# Side-chain changes in a minibinder for a putative Se/S carrier protein

The target was the putative Se/S carrier protein-like domain-containing protein from Oscillospiraceae.

Target sequence: MANNGQSVLVVRSVTSAMRGQKLLESSGISAYVQRNTAPNSNQGCGYGIRISGDVSKAAGILAGAGIKVVEIQGG

Starting binder: SLAGSIRGLRDHITRIEQLVKDPGVSDRELMRLFKQAVAKFEVVDAAAKRIGTAEQRRQVAELNRHNQSLYDAYKDRAAAN

Co-folded model of the target and the binder:
Amino acid sequence: MANNGQSVLVVRSVTSAMRGQKLLESSGISAYVQRNTAPNSNQGCGYGIRISGDVSKAAGILAGAGIKVVEIQGG
Amino acid sequence: SLAGSIRGLRDHITRIEQLVKDPGVSDRELMRLFKQAVAKFEVVDAAAKRIGTAEQRRQVAELNRHNQSLYDAYKDRAAAN
């Protein structure tokens, strides 16, 4: 659980994570790519885009670019 | 050319494969190289889907999976330290 209000948008590939990071940063949302091995995901291990801020806006931006977010963690 | 672009992507991923084994290479440099691989992949994949043969599309997809396996191995090693 993120103590500083950060959320993780989980995606299925490193490509989607890095595409997503670049797209979010170009939209003014600071983002970090991480390997996501969190055991609380039914989707299994994946890749995370860690953000601080408006997770609904971030998810909308990724969806608009065709990047499938399989889970949102934290926040 | 598409064939040349595929070779360039392959060369870049091969370089990452060598460098992930080198303890002297910084995390920042490796992350930079992985992001470049994704950027190259996006351009090459779009071209392969538009004008590539089925074999070229398959090669590009395989290169992307190879890059992902390198990233996974690198991050799993880093997490163990």

All structures and effects on binding described here were computed predictions, not measurements.

## N64D/N67M

In the starting design, the first baseline, binder Asn64 hydrogen-bonded to target Thr15, and Asn67 grazed target Val14. The N64D/N67M mutant was predicted to bind far worse and could not be placed reliably on the target. A charge beside Thr15 may have been unfavorable, but neither change was tested alone.

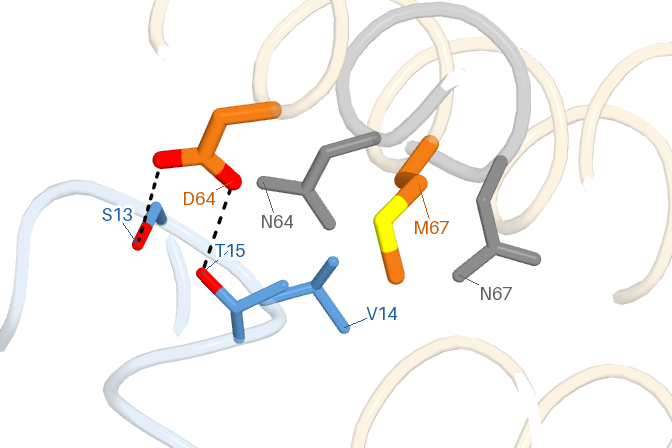
N64D/N67M near target Ser13, Val14 and Thr15, with old side chains in gray, new ones in orange and target residues in blue. Only one of the repeated predictions is pictured each time, with dashes for its possible hydrogen bonds; the text follows the consensus of the predictions, so the two can differ.

## F34M/E42N/K75M

Binder Phe34 rested against target Met18, Glu42 formed a salt bridge with target Arg19, and Lys75 lay along target Arg35. With all three replaced, predicted binding was far worse and the binder's position uncertain. Losing an aromatic surface and an ion pair together was a plausible cause.

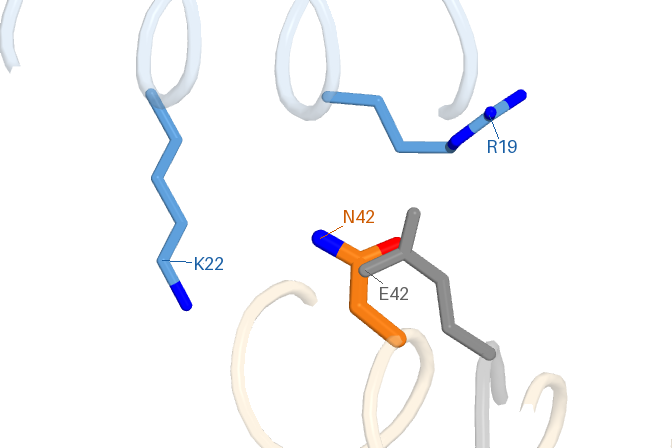
E42N beside target Arg19 and Lys22.

## E42D/Q68V/D72N

This mutant shortened binder Glu42, the partner of target Arg19, and replaced Gln68 and Asp72, both hydrogen-bonded to target Tyr47. Gln68 also bonded to the target's Val14 backbone, and Asp72 paired with its Arg35. The mutant was predicted to bind far worse, with no dependable arrangement. Valine's side chain cannot hydrogen-bond and asparagine is uncharged, so the polar network probably suffered.

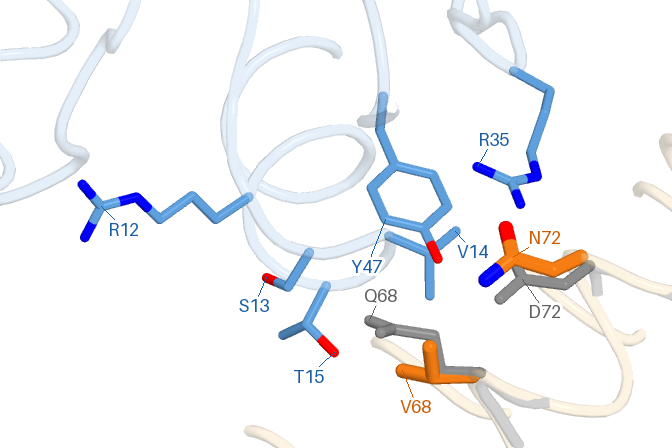
Q68V/D72N laid onto the baseline pose, near target Val14, Arg35 and Tyr47.

## D45N/N67M

Binder Asp45 had no consistent target contact, and Asn67 only brushed target Val14. Replacing them gave far worse predicted binding and no trustworthy complex. Such sparse contacts did not explain the loss.

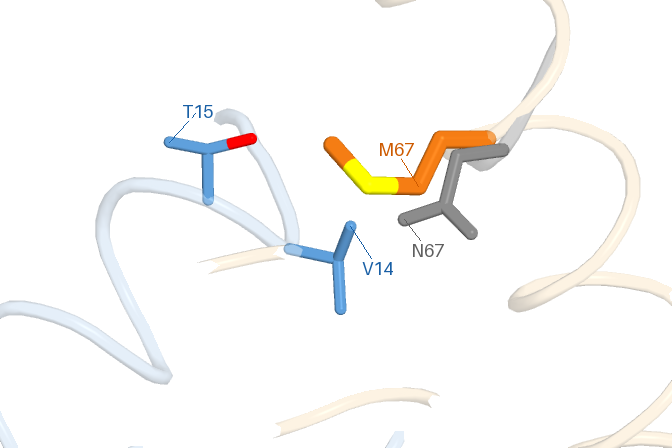
N67M superimposed on the baseline pose, beside target Val14 and Thr15.

## Y71L/D72F/D76T

Binder Tyr71 nestled against target Val14, Met18 and Tyr47, while Asp72 and Asp76 formed salt bridges with target Arg35. The triple mutant was predicted to bind far worse, and its placement was unresolved. Removing the ring and both acids likely cost shape and charge complementarity at once.

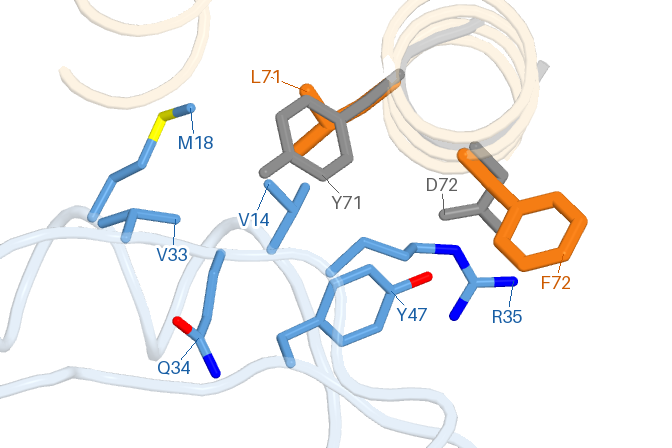
Y71L/D72F overlaid on the baseline pose, with target Val14, Met18, Arg35 and Tyr47.

## E42Y/Q68T/Y71V

Binder Glu42 paired with target Arg19, and Gln68 and Tyr71 both met target Val14 and Tyr47. Predicted binding was far worse after these changes, with no clear docking geometry. Short, branched threonine and valine may have been unable to reach the same surface.

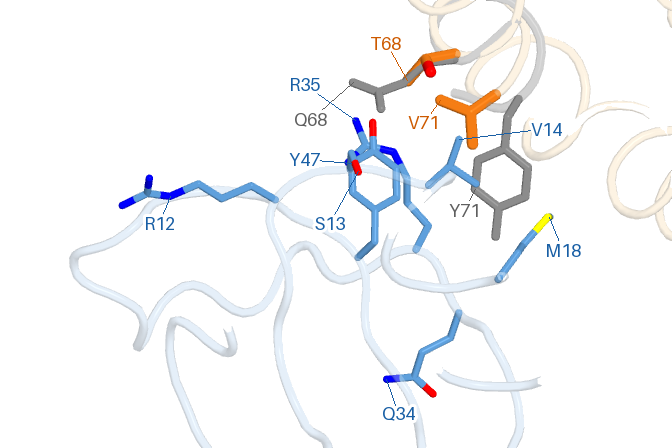
Q68T/Y71V laid onto the baseline pose, near target Ser13, Val14, Met18 and Tyr47.

## N67M/Q68D

Binder Asn67 skimmed target Val14. Its neighbor Gln68 touched target Ser13 and hydrogen-bonded to the target's Tyr47 and Val14 backbone. This mutant was predicted to bind far better and became the baseline.

Met67 settled against target Thr15. Asp68 kept the Ser13 contact and the Val14 bond, and bonded to Tyr47 through its own backbone. Binder Phe34 gained target Val14, while Val38 lost target Thr15 and Asp72 retained only its hydrogen bond to Tyr47.

Val14 lies at the start of a target helix, where exposed backbone NH groups often favor a carboxylate, which may explain the gain. N67M had already appeared in two poorer mutants, pointing to Asp68 or the pairing rather than methionine alone.

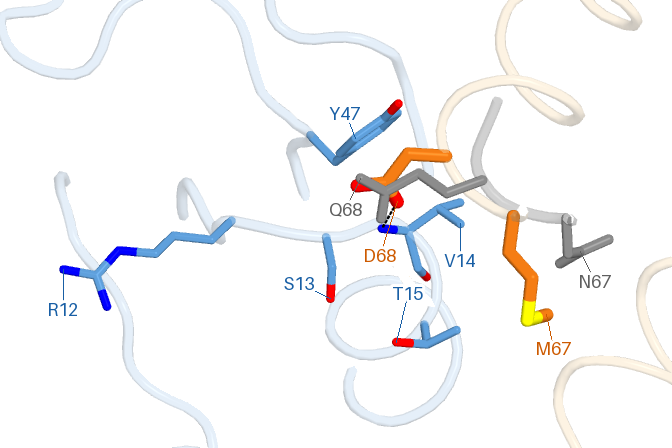
N67M/Q68D with target Ser13, Val14, Thr15 and Tyr47.

## Y71Q/K75A

In the new baseline, binder Tyr71 contacted target Val14, Arg35 and Tyr47, and Lys75 also leaned on Arg35. Substituting glutamine and alanine gave a mutant predicted to bind far worse, without a credible placement. The smaller side chains probably left this patch poorly covered.

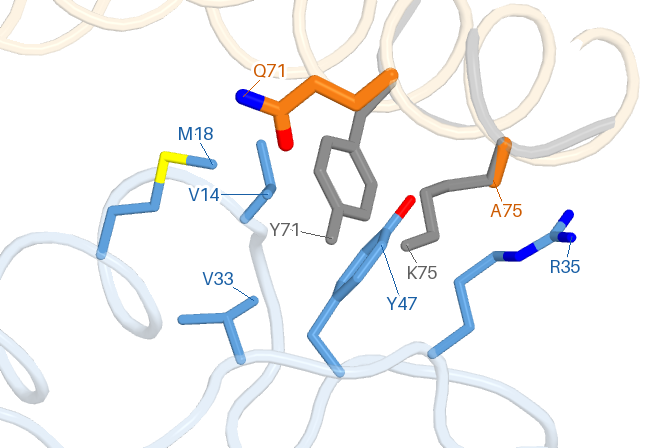
Y71Q/K75A overlaid on the baseline pose, near target Val14, Arg35 and Tyr47.

## V38N/Y71W

Binder Val38 touched target Met18, and Tyr71 sat among target Val14, Arg35 and Tyr47. The prediction for this mutant was far worse binding, with the complex poorly defined. Asparagine may have been too polar for Met18, or tryptophan too bulky for the tyrosine's site.

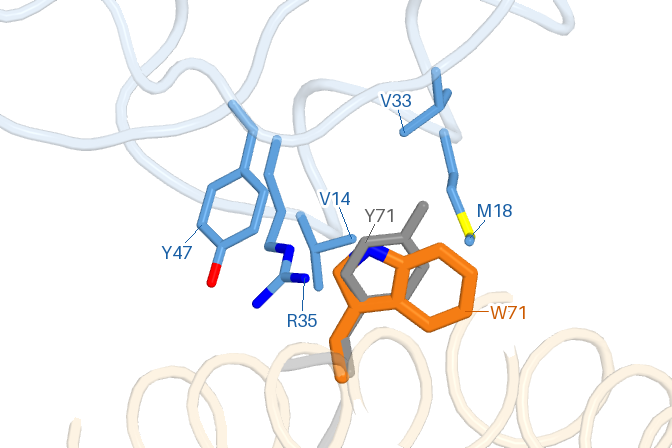
Y71W laid onto the baseline pose, among target Val14, Met18, Arg35 and Tyr47.

## V38W/E42Q

Binder Val38 met target Met18, while Glu42 now lay against target Arg19 and formed its salt bridge with target Lys22. Changed together, they gave far worse predicted binding and no reliable orientation. Crowding by tryptophan and loss of the negative charge were both possible causes.

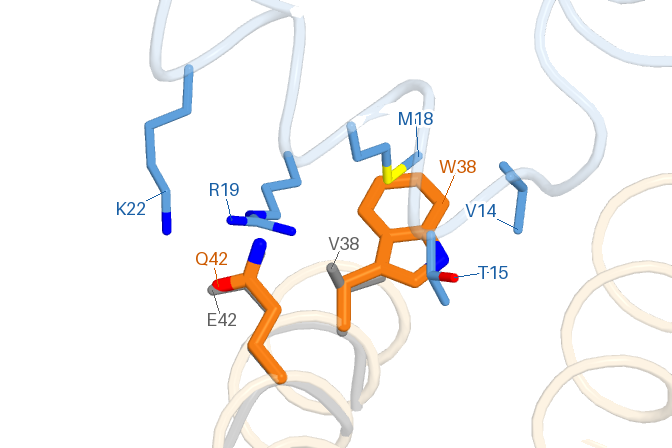
V38W/E42Q superimposed on the baseline pose, with target Met18, Arg19 and Lys22.

## E42Y/D72E

Binder Glu42 engaged target Arg19 and Lys22, and Asp72 hydrogen-bonded to target Tyr47. This mutant was predicted to bind far worse. Tyr42 stayed against Arg19 but lost the Lys22 salt bridge. Glu72 kept the hydrogen bond and paired with target Arg35, which binder Tyr71 no longer touched. The new ion pair apparently could not offset these losses.

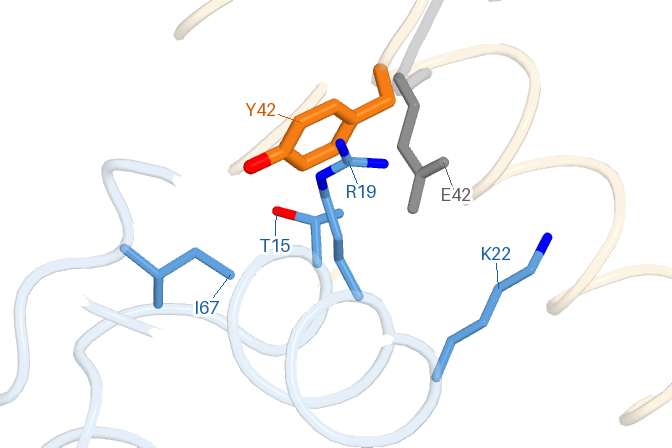
E42Y near target Thr15, Arg19 and Lys22.

## F34I/Y71F/D76P

Binder Phe34 covered target Val14 and Met18, Tyr71 met target Val14, Arg35 and Tyr47, and Asp76 paired with Arg35. Once they were replaced, the binder was predicted to bind far worse and lacked a convincing position. Proline removed a charge and may have distorted the third helix, so the worth of the tyrosine hydroxyl remained unknown.

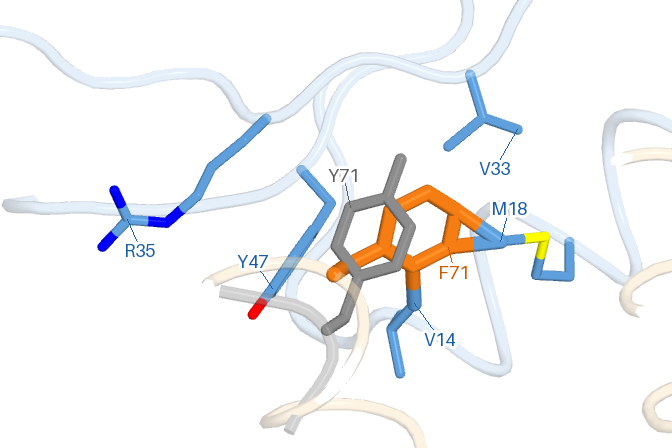
Y71F among target Val14, Met18, Arg35 and Tyr47.

## E42Y/N64R

Binder Glu42 contacted target Arg19 and Lys22, and Asn64 hydrogen-bonded to target Thr15. Predicted binding was worse for this mutant. Tyr42 hydrogen-bonded to Arg19 and Arg64 reached target Ser13, but these contacts seemingly did not make up for the lost links to Lys22 and Thr15.

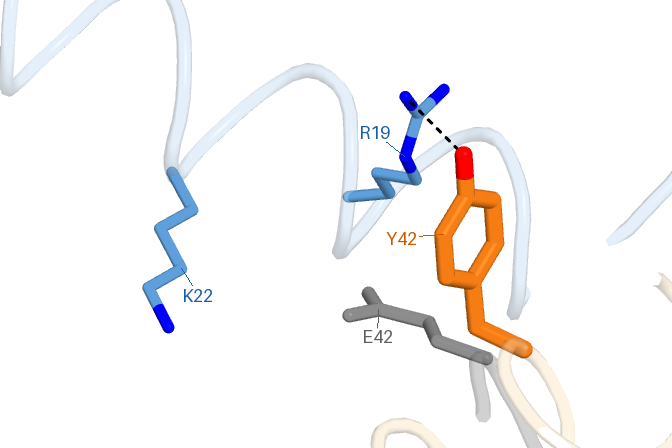
E42Y beside target Arg19 and Lys22.

## V38F/Y74M/K75M

Binder Val38 touched only target Met18, Tyr74 had no lasting target contact, and Lys75 rested on target Arg35. The mutant was predicted to bind better, and all three changes entered the baseline.

Phe38 spread across target Thr15, Met18 and Arg19, while binder Glu42 lost its contact with Arg19. Met74 found no steady partner, and Met75 stayed against Arg35. Broader coverage of the target helix by the phenyl ring was the likeliest reason, although no mutant isolated it.

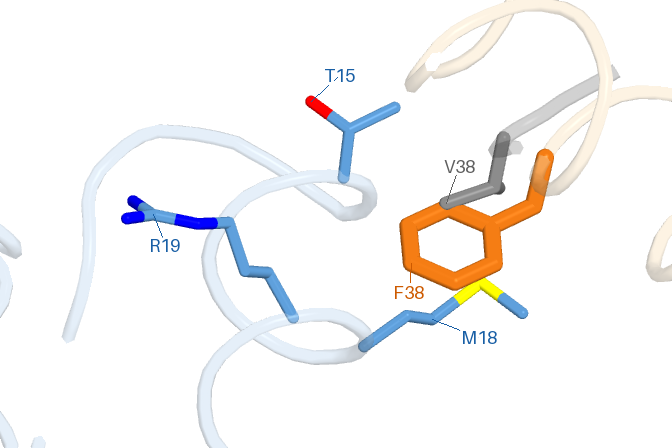
V38F against target Thr15, Met18 and Arg19.

## N64S/M75T

Binder Asn64 hydrogen-bonded to target Thr15, and Met75 lay against target Arg35. With serine and threonine there, the mutant was predicted to bind about as well, and the baseline was kept. Ser64 preserved the Thr15 bond, Thr75 hydrogen-bonded to Arg35, and binder Asp72 gained a salt bridge to that arginine. The small hydroxyl side chains appeared to be adequate substitutes.

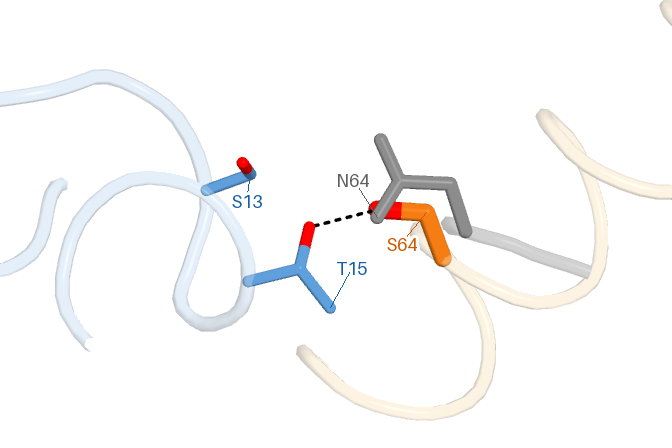
N64S near target Ser13 and Thr15.

## E42Y/Y71M

Binder Glu42 paired with target Lys22, and Tyr71 spanned target Val14, Arg35 and Tyr47. Far worse binding was predicted for the double mutant. Tyr42 touched target Arg19 instead of Lys22, Met71 missed Arg35, and binder Asp68 lost its close packing with Tyr47. Both the missing salt bridge and the missing ring at position 71 could have contributed.

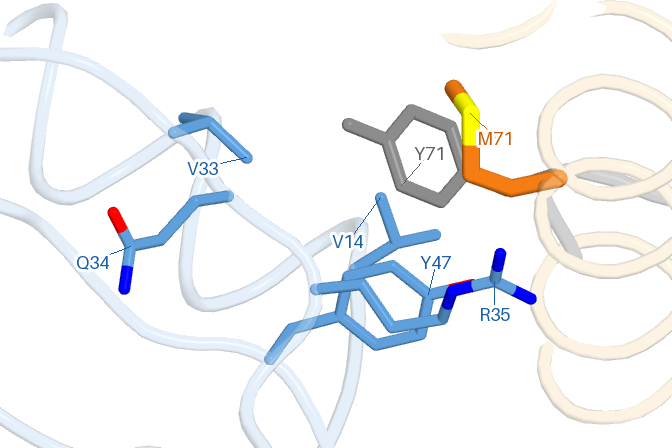
Y71M with target Val14, Arg35 and Tyr47.

## D68H/Y71F/D72Y

Binder Asp68, Tyr71 and Asp72 all contacted target Tyr47, and Asp68 also bonded to the target's Val14 backbone. This mutant was predicted to bind far worse, and no dependable complex emerged. Exchanging two small acids for rings probably crowded the site and disrupted its hydrogen bonds.

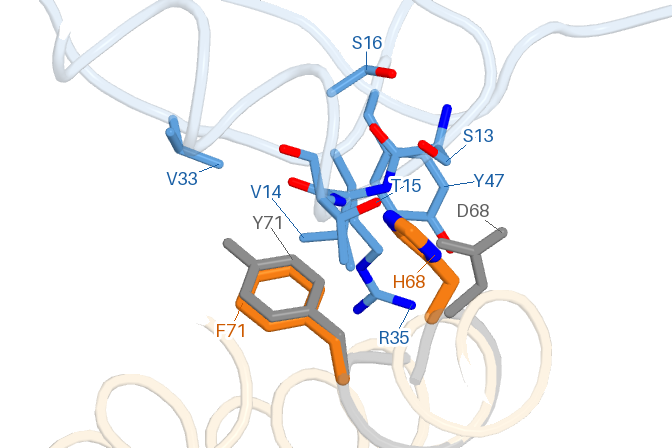
D68H/Y71F overlaid on the baseline pose, near target Ser13, Val14, Arg35 and Tyr47.

## F34M/F41Y/N64R

Binder Phe34 lay on target Val14 and Met18, while Phe41 touched target Thr15 and Asn64 hydrogen-bonded to it. Changing all three left predicted binding far worse and the placement doubtful. Larger groups around Thr15, or loss of the ring at position 34, may have spoiled the fit.

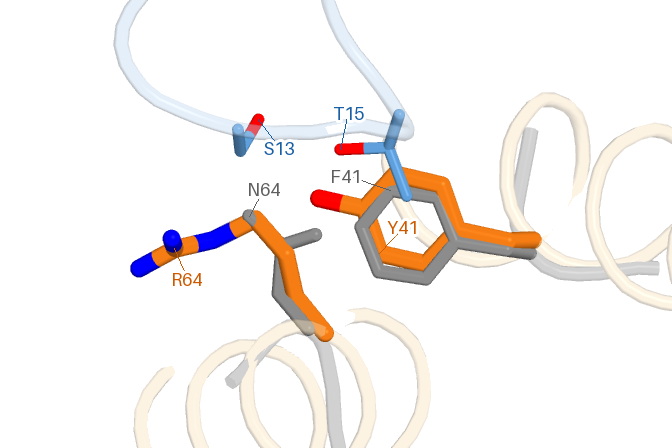
F41Y/N64R beside target Ser13 and Thr15.

## V38F/N67M/Q68D/Y74M/K75M and what the predictions favored

The best design carried these five changes. It was predicted to bind far better than the starting design, with a confidently modelled interface.

Final binder: SLAGSIRGLRDHITRIEQLVKDPGVSDRELMRLFKQAFAKFEVVDAAAKRIGTAEQRRQVAELNRHMDSLYDAMMDRAAAN

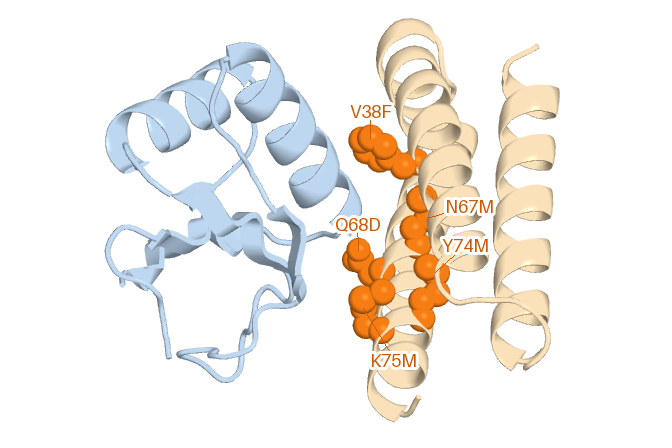
The whole final complex, with the target pale blue, the binder pale orange and the V38F/N67M/Q68D/Y74M/K75M side chains as orange spheres.

The predictions favored nonpolar coverage of the target helix from Val14 to Arg19, supplied by binder Phe34, Phe38, Phe41 and Met67. Beside this patch they favored aspartate at binder position 68, bonded to the target's Val14 backbone, and tyrosine at 71, against target Val14, Arg35 and Tyr47. Acidic binder residues completed the interface: Glu42 for target Lys22, Asp72 for target Tyr47 and Asp76 for target Arg35. There was more latitude at binder position 64, where asparagine or serine could bond to target Thr15, and at 75, where methionine or threonine could meet Arg35.

The predictions argued against replacing binder Phe34, Glu42, Tyr71, Asp72 or Asp76, and against asparagine or tryptophan at 38, a charge at 64, or valine, threonine or histidine at 68. Every mutant combined several changes, so these preferences were inferred from patterns rather than established one residue at a time.